A loop tyrosine, with a phenylalanine and a proline just before it, marks the site addressed here on a type II toxin-antitoxin system RelE/ParE family toxin from Sulfurimonas. The binder is an antibody Fv, and numbering runs sequentially along each chain. All structures and binding effects come from computer modelling, not from measurement.

Target sequence: MSFISKDSKNRALNFKSQLDNKINNLVGFPYKFKQSENHSDVNVRDMTFKGYTVTYLVENENDRISILDIYKWIDK

Starting Fv: VH: EVQLVESGGGLVQPGGSLRLSCATSGFTFSDFIMSWVRQPPGKALEWLGFIRAKENGETTEYSASVKGRFSISRDNSQSILYLQMNTLRAEDSATYYCARFRLKYTSLDYWGQGTSVTVSS VL: DIVMTQSPSSLAVSAGEKVTMSCKSSQSLQPPGYDRNGLAWYQQKPGQSPKLLIYWASKRYSGVPDRFTGSGSGTDFTLTINGVQAEDLAVYYCKQGLSPFTFGGGTKLELK

In silico complex, binder last:
Amino acid sequence: MSFISKDSKNRALNFKSQLDNKINNLVGFPYKFKQSENHSDVNVRDMTFKGYTVTYLVENENDRISILDIYKWIDK
Amino acid sequence: EVQLVESGGGLVQPGGSLRLSCATSGFTFSDFIMSWVRQPPGKALEWLGFIRAKENGETTEYSASVKGRFSISRDNSQSILYLQMNTLRAEDSATYYCARFRLKYTSLDYWGQGTSVTVSS
Amino acid sequence: DIVMTQSPSSLAVSAGEKVTMSCKSSQSLQPPGYDRNGLAWYQQKPGQSPKLLIYWASKRYSGVPDRFTGSGSGTDFTLTINGVQAEDLAVYYCKQGLSPFTFGGGTKLELK
């Protein structure tokens, strides 16, 4: 028998939904977040969300934003 | 060719409601952020808000001046943009334009001809 | 909100003259670490809807004549028309595109 907690599934779905919404809202105002410290390209920006960093590329010529990485800030 | 045509303007009493439409053609409507801008007679342009593309969840942004009273929606199957205006005031009297946003330009590249709204008792 | 201030509110020049108009923002329009400014210029001729003229402060939109030049950075921006022609009679608006968009009050260009 598989025992999957409904609360754990609901928390994961809620986090994904919130993250997806934040990513979608980048479109239109993509420059409100800082340039990524790990990239020399000024179109590579970092958004922080609930302890995670979302690194994204603003592709002006193609009218889109591409997600490059999502990582948790590690205690460093 | 890209075309944007607003309609639905007219005379309305204060406190009333009105829905504007923007019929579009010549581009894949569902792929673009669409915006509303107004201009009172003889005055400057005022951005009202935009609605994001289908792939970005069609979320909306509004200027402070209309937030809570105006609502932007889209019908991607008919390629129509809408502006629902509620609780209208005299200062809402203006020409209303729809426009297409491009991230490439961080700007509105195509504008309709506008539709006039007059709020008067 | 970022406030956009244009000056002068109007001016009159003769055909062939050089025209300069100013747009100032209450905050920098150059995002941190970015090499561009989120500033656009629009032209609105009498009885017409606005048309995009300049984007990213200095880039001409498709079909815009070379006599139109945008310049400036940070909070201070300029639109220059080198050799004004009769068809340039319009109101010119600047707009910031970094946050909920705001327009300047406009500069009306009249020909003598």

Initially, the light chain surrounds target Tyr31, both chains meet target Phe29, CDR-H2 lies against target Asn24 to Gly28, and CDR-H3 reaches target Asn60 to Arg64. Each round alters the template, the best design so far, beginning with this Fv.

Round 1 mutates light-chain glycine 97 to valine in CDR-L3, where the glycine grazes target Gly28 and Phe29. The variant is expected to be a weaker binder and is dropped. No reliable pose emerges, but a branched side chain may crowd the loop.

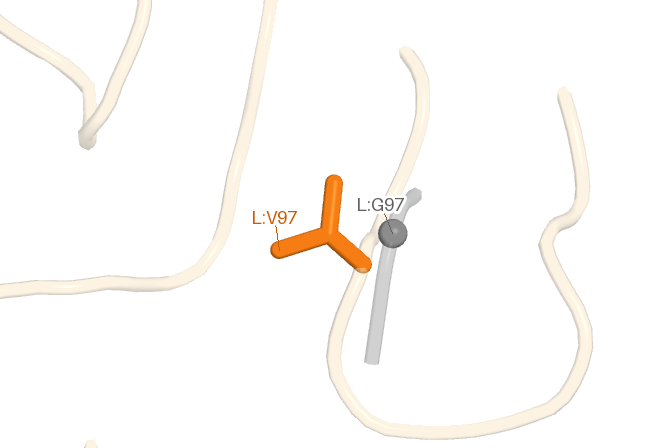
Light-chain glycine 97 to valine, with no target residue near enough to draw; close-ups show the old side chain in gray, the new in orange and target residues in blue. In every panel, a dashed line is a polar contact in that particular model; the description keeps to bonds found in a majority of the models.

Round 2 changes heavy-chain phenylalanine 101 to threonine, removing a CDR-H3 ring that only brushes target Gly28. The result is a large predicted loss, and the template stands. The binding mode becomes uncertain. So slight a contact cannot explain this, and the ring may instead support the loop's shape.

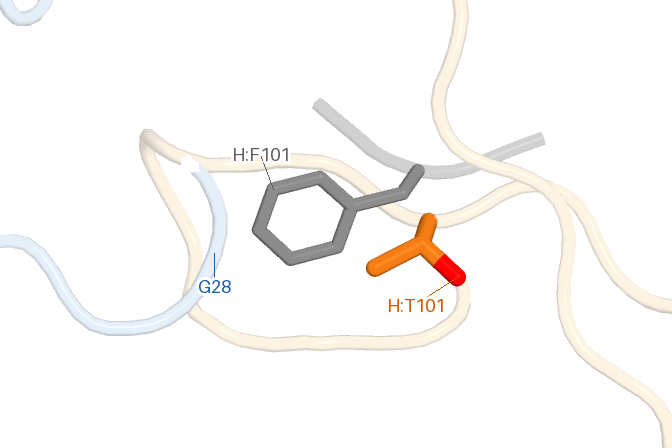
Heavy-chain phenylalanine 101 to threonine, beside target Gly28.

In round 3, heavy-chain lysine 104 to glutamate alters a CDR-H3 residue that forms a salt bridge with target Glu61 and hydrogen-bonds through its backbone to target Asn60 and Asp63. The mutation is predicted to impair binding and is discarded. Although the complex cannot be modelled reliably, repulsion from this acidic loop is a likely cause.

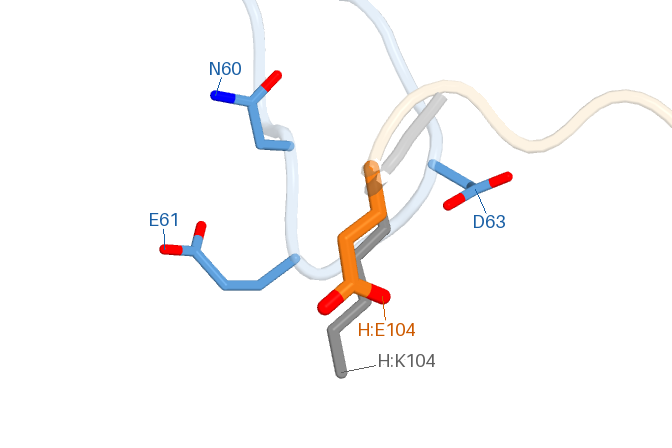
Heavy-chain lysine 104 to glutamate, with target Asn60, Glu61 and Asp63.

Round 4 pairs heavy-chain phenylalanine 50 to tyrosine with heavy-chain phenylalanine 101 to histidine. The first ring, in CDR-H2, rests on target Gly28 and Phe29, while the second skims Gly28. Together they are predicted to destabilize the complex greatly, and neither is kept. No dependable pose results. The smaller, more polar histidine may repeat the problem of round 2, though the tyrosine could contribute.

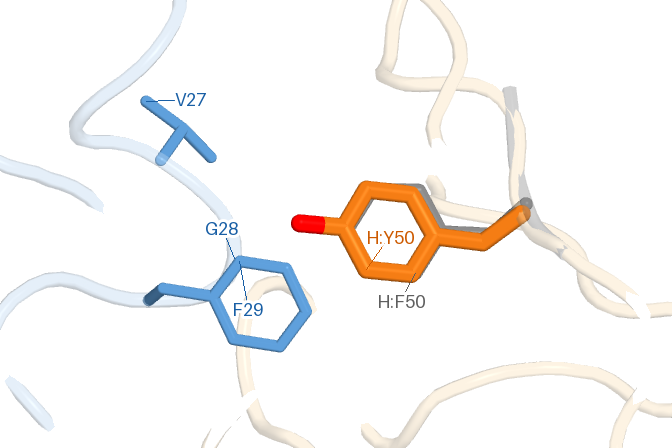
Heavy-chain phenylalanine 50 to tyrosine, laid onto the template's pose, with target Val27, Gly28 and Phe29.

Round 5 combines heavy-chain phenylalanine 50 to tyrosine, again over target Gly28 and Phe29, with light-chain proline 32 to glutamate and tryptophan 56 to glutamate. The CDR-L1 proline's backbone hydrogen-bonds to target Arg45, and the CDR-L2 tryptophan lies against target Tyr31. A predicted loss follows, leaving the template unchanged. The pose is unresolved. Stripping aromatic cover from Tyr31 is one plausible cost, but no mutation is isolated.

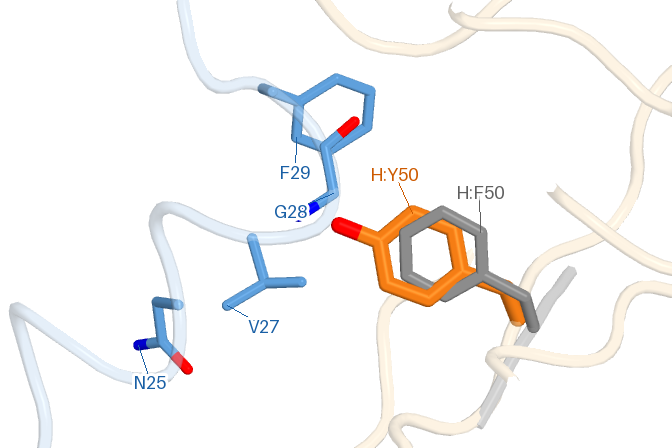
Heavy-chain phenylalanine 50 to tyrosine, with target Asn25, Val27, Gly28 and Phe29.

Round 6 makes the heavy-chain mutations phenylalanine 50 to methionine, phenylalanine 101 to aspartate and arginine 102 to asparagine. The rings adjoin target Gly28, and the CDR-H3 arginine forms a salt bridge with target Asp63. The set is predicted to diminish binding and is rejected. With no trustworthy pose, one can only infer that losing the ring at 101 and a positive charge facing Asp63 is unfavorable.

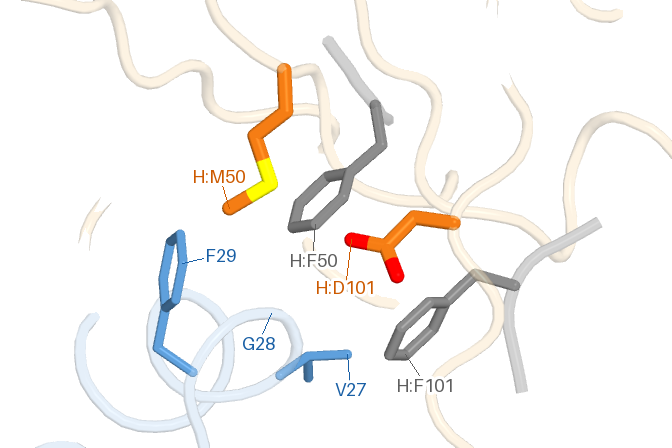
Heavy-chain phenylalanine 50 to methionine and phenylalanine 101 to aspartate, with target Val27, Gly28 and Phe29.

Round 7 introduces heavy-chain arginine 52 to lysine, asparagine 56 to aspartate and leucine 103 to glutamine, plus light-chain leucine 98 to isoleucine. In CDR-H2, the arginine hydrogen-bonds to the backbone of target Asn25 and Val27, and the asparagine meets target Asn24 and Val27. The heavy-chain leucine nestles against target Pro30, Asp63 and Arg64, while the light-chain leucine grazes target Phe29 and Tyr31. This variant is expected to be a much weaker binder and is set aside. Its placement is uncertain. Lost hydrogen bonds or poorer nonpolar packing could be responsible.

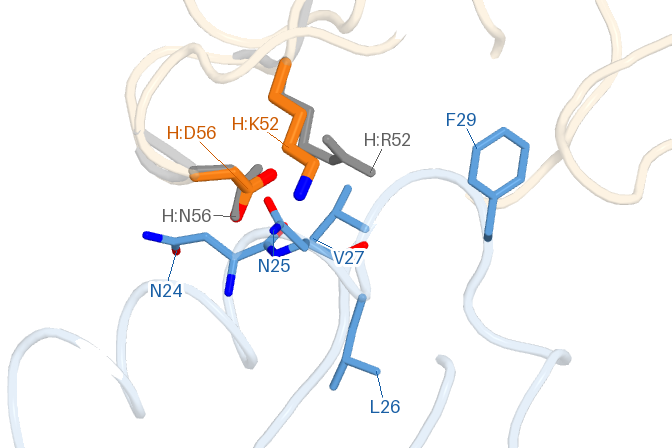
Heavy-chain arginine 52 to lysine and asparagine 56 to aspartate, laid onto the template's pose, with target Asn24, Asn25, Leu26, Val27 and Phe29.

Round 8 brings heavy-chain glycine 57 to alanine and threonine 106 to methionine, with light-chain serine 99 to glutamate. The old residues lie at the fringe of target Asn24, Tyr31 and Phe29, respectively. The combination is predicted to improve binding and becomes the template. Heavy-chain Met106, in CDR-H3, now packs against Tyr31, while the other new residues stay peripheral. Heavy-chain Leu103 gains target Val58, and heavy-chain Arg52 loses its hydrogen bond to target Val27. A long, flexible side chain reaching the ring is a plausible benefit, though it is not tested alone.

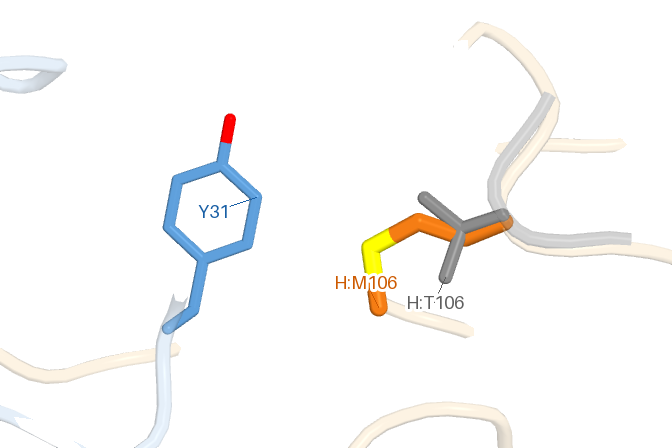
Heavy-chain threonine 106 to methionine, beside target Tyr31.

Round 9 tests heavy-chain leucine 103 to tyrosine. The leucine sits among target Pro30, Val58 and Asp63, its backbone hydrogen-bonded to Asp63. The predicted loss is large, so leucine stays. No convincing pose is found. Taken with the glutamine of round 7, this suggests a niche that suits a medium-sized nonpolar side chain.

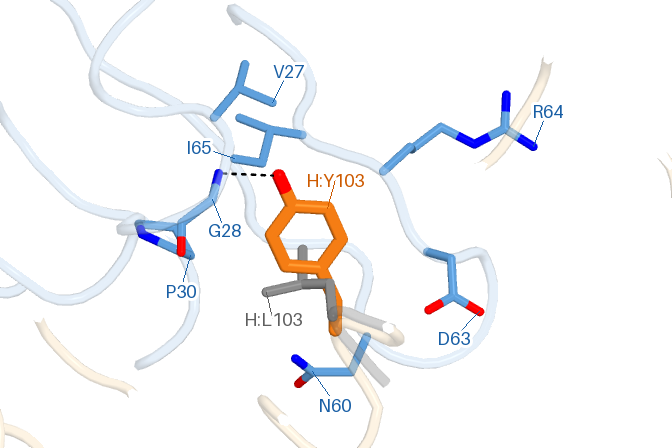
Heavy-chain leucine 103 to tyrosine, with target Val27, Gly28, Pro30, Asn60, Asp63, Arg64 and Ile65.

Round 10 couples heavy-chain phenylalanine 50 to glutamine with light-chain tyrosine 34 to leucine. The phenylalanine covers target Gly28 and Phe29. The CDR-L1 tyrosine hydrogen-bonds to target Tyr31, Asn43 and Asn60 and also leans on target Val42. Predicted binding is essentially unchanged, and the template is retained. The glutamine still meets Phe29, and the leucine keeps Tyr31 and Val42 without the hydrogen bonds. Heavy-chain Leu103 trades its Val58 contact for a backbone hydrogen bond to Asn60. Packing may matter more than the tyrosine's hydroxyl, unless the changes offset each other.

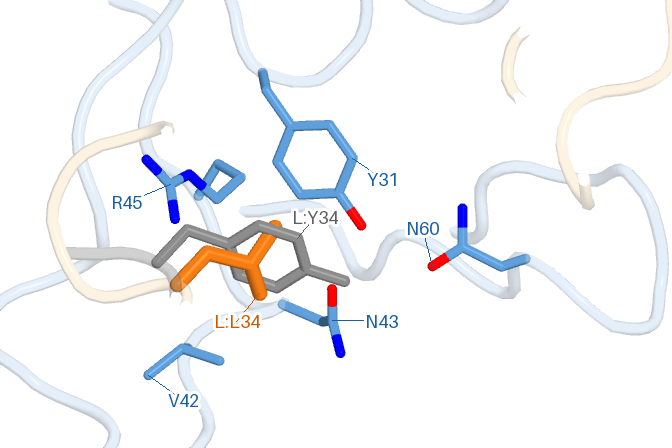
Light-chain tyrosine 34 to leucine, with target Tyr31, Val42, Asn43, Arg45 and Asn60.

Round 11 applies heavy-chain isoleucine 33 to tyrosine, in CDR-H1, and heavy-chain asparagine 56 to aspartate. Both old residues touch target Val27, and the asparagine also meets target Asn24. The pair is predicted to impair binding severely and is abandoned. The modelled arrangement is unreliable. Either a bulky ring or a new charge beside the nonpolar valine could be at fault.

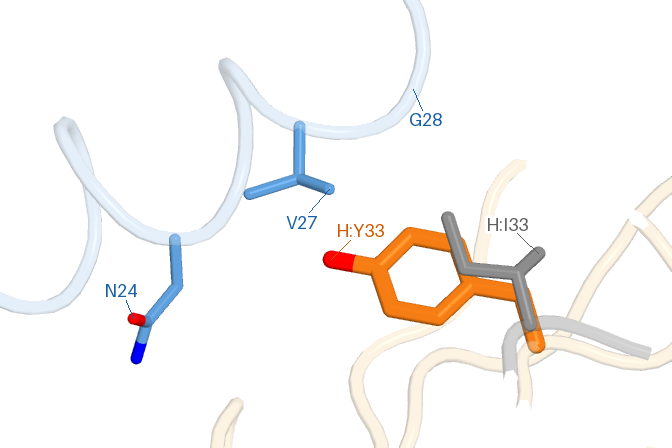
Heavy-chain isoleucine 33 to tyrosine, with target Asn24, Val27 and Gly28.

Round 12 mutates light-chain proline 32 to aspartate, where the existing contact is a backbone hydrogen bond to target Arg45. This single mutation yields a predicted gain and enters the template. The aspartate keeps that bond, packs against target Lys34 and hydrogen-bonds to the backbone of target Gln35. Elsewhere, heavy-chain Leu103 gains target Asn60, while light-chain Tyr34 and heavy-chain Lys104 shed some hydrogen bonds. A short carboxylate seems well matched to this backbone and its basic surroundings.

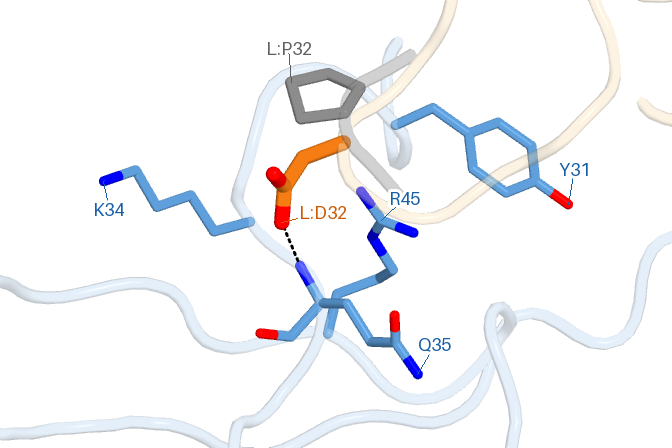
Light-chain proline 32 to aspartate, with target Tyr31, Lys34, Gln35 and Arg45.

Round 13 joins heavy-chain arginine 52 to isoleucine with light-chain proline 31 to alanine and leucine 98 to isoleucine. The arginine hydrogen-bonds to target Asn25 and lies along target Val27, the proline rests on target Tyr31, and the leucine skirts the same loop. The variant is expected to be a weaker binder and goes no further. The light-chain replacements keep similar contacts, but heavy-chain Ile52 reaches only target Asn24, and heavy-chain Asn56 slips off Val27. Losing the arginine's reach and hydrogen bonds is the likeliest explanation.

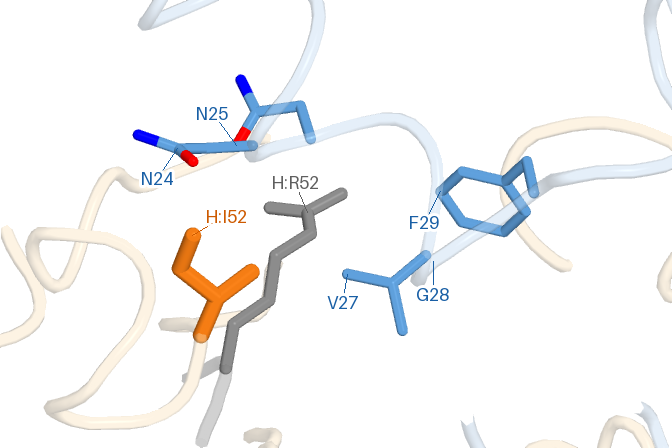
Heavy-chain arginine 52 to isoleucine, with target Asn24, Asn25, Val27, Gly28 and Phe29.

Round 14 comprises heavy-chain phenylalanine 32 to lysine and glutamate 55 to arginine. The CDR-H1 ring makes glancing contact with target Asp63, and the CDR-H2 glutamate forms a salt bridge with target Arg64. The pair is predicted to boost binding, and both are carried forward. Heavy-chain Lys32 forms a salt bridge with Asp63, while heavy-chain Arg55 packs against Arg64 despite their like charges. Added positive charge near the acidic loop may outweigh the lost bridge, but the separate effects are unknown.

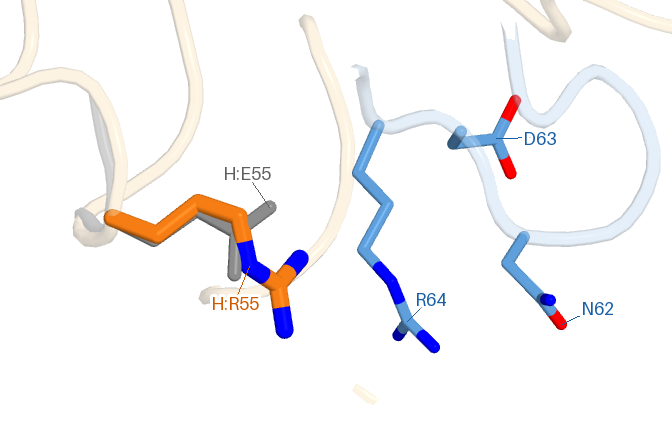
Heavy-chain glutamate 55 to arginine, with target Asn62, Asp63 and Arg64.

Round 15 makes heavy-chain isoleucine 33 to phenylalanine, with light-chain aspartate 32 to glutamate and leucine 98 to tryptophan. The isoleucine meets target Val27, the aspartate engages target Lys34, Gln35 and Arg45, and the leucine brushes target Phe29, Tyr31 and Lys32. The set is predicted to destabilize the complex sharply, and the template holds. The phenylalanine keeps Val27 and the tryptophan spreads over target Phe29 to Tyr31, but the glutamate retains only the Arg45 bond. Heavy-chain Lys32 loses target Asp63, and heavy-chain Phe50 loses Phe29. The larger side chains may push the Fv out of register.

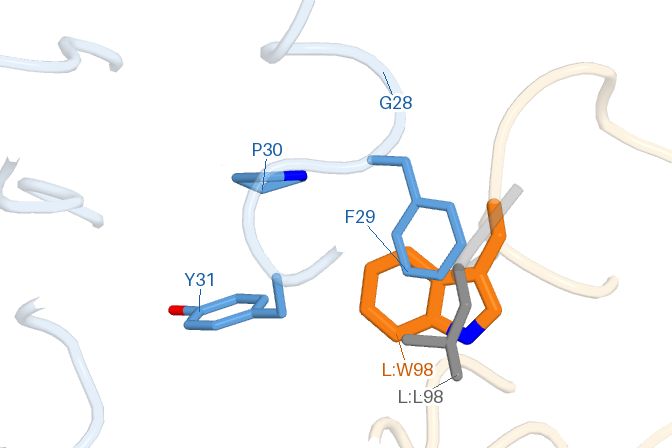
Light-chain leucine 98 to tryptophan, with target Gly28, Phe29, Pro30 and Tyr31.

Round 16 combines heavy-chain phenylalanine 50 to methionine and phenylalanine 101 to tyrosine with light-chain leucine 29 to valine and glycine 97 to serine. Of the old residues, only heavy-chain Phe50 lies firmly on the target, at Gly28 and Phe29. The result is expected to be a stronger binder and becomes the template. The methionine preserves those contacts, and the other replacements touch little or nothing. Light-chain Leu98 settles against target Tyr31 and Lys32, while heavy-chain Arg52 loses a hydrogen bond to target Asn25. Subtle loop repacking may be responsible, though the contacts single out no mutation.

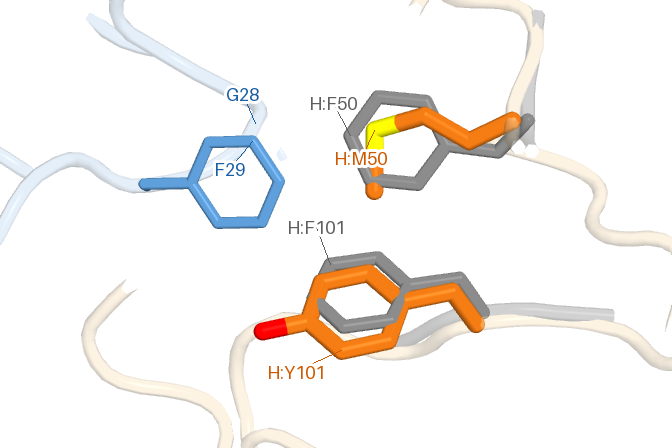
Heavy-chain phenylalanine 50 to methionine and phenylalanine 101 to tyrosine, with target Gly28 and Phe29.

Round 17 changes heavy-chain aspartate 31 to glutamate, at a CDR-H1 position on the margin of target Asp63. Predicted binding stays about level, and the aspartate is kept. The glutamate is just as peripheral and carries the same charge, which probably explains the neutral result.

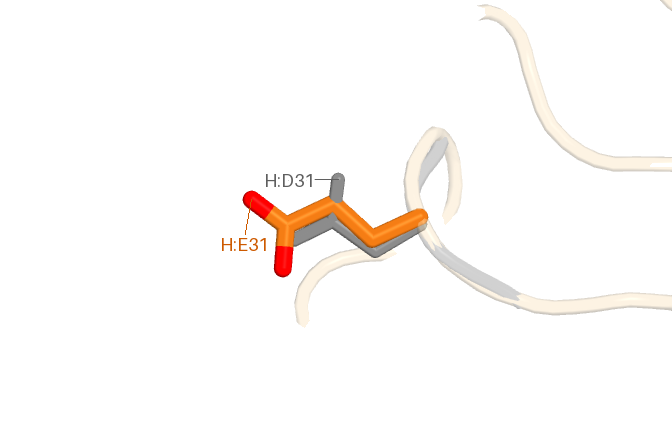
Heavy-chain aspartate 31 to glutamate, with no target residue near enough to draw.

The best design is the round 16 template, which carries the mutations of rounds 8, 12, 14 and 16. Its interface is modelled with confidence, and it is expected to be a much stronger binder than the starting Fv.

Final Fv: VH: EVQLVESGGGLVQPGGSLRLSCATSGFTFSDKIMSWVRQPPGKALEWLGMIRAKRNAETTEYSASVKGRFSISRDNSQSILYLQMNTLRAEDSATYYCARYRLKYMSLDYWGQGTSVTVSS VL: DIVMTQSPSSLAVSAGEKVTMSCKSSQSVQPDGYDRNGLAWYQQKPGQSPKLLIYWASKRYSGVPDRFTGSGSGTDFTLTINGVQAEDLAVYYCKQSLEPFTFGGGTKLELK

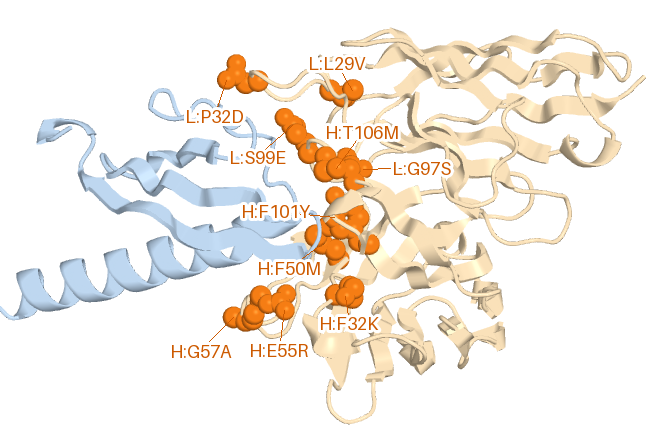
The final complex, with the target in pale blue, the binder in pale orange and side chains that differ from the start as orange spheres.

The predictions favor nonpolar cover for the target's aromatic loop. Target Tyr31 is enclosed by heavy-chain Met106 and light-chain Pro31, Tyr34, Trp56 and Leu98. Target Phe29 is met by heavy-chain Met50 and Glu61 and by light-chain Pro100 and Phe101. On the acidic side they favor positive charge, with heavy-chain Lys104 facing target Glu61 and heavy-chain Lys32 and Arg102 facing target Asp63. Single mutations also support leucine at heavy-chain 103, beside target Pro30 and Val58, aspartate at light-chain 32, beside target Lys34 and Gln35, and a large aromatic ring at heavy-chain 101, despite its scant contact.

The predictions disfavor an acid at heavy-chain 104, tyrosine at heavy-chain 103, threonine at heavy-chain 101 and valine at light-chain 97, where glycine or serine fits. More tentatively, because the evidence comes from combined mutations, they favor keeping heavy-chain Arg52, Asn56 and Ile33 against target Asn24, Asn25 and Val27. On the same footing, they argue against rings at heavy-chain 33, tyrosine at heavy-chain 50, tryptophan at light-chain 98 and the longer glutamate at light-chain 32.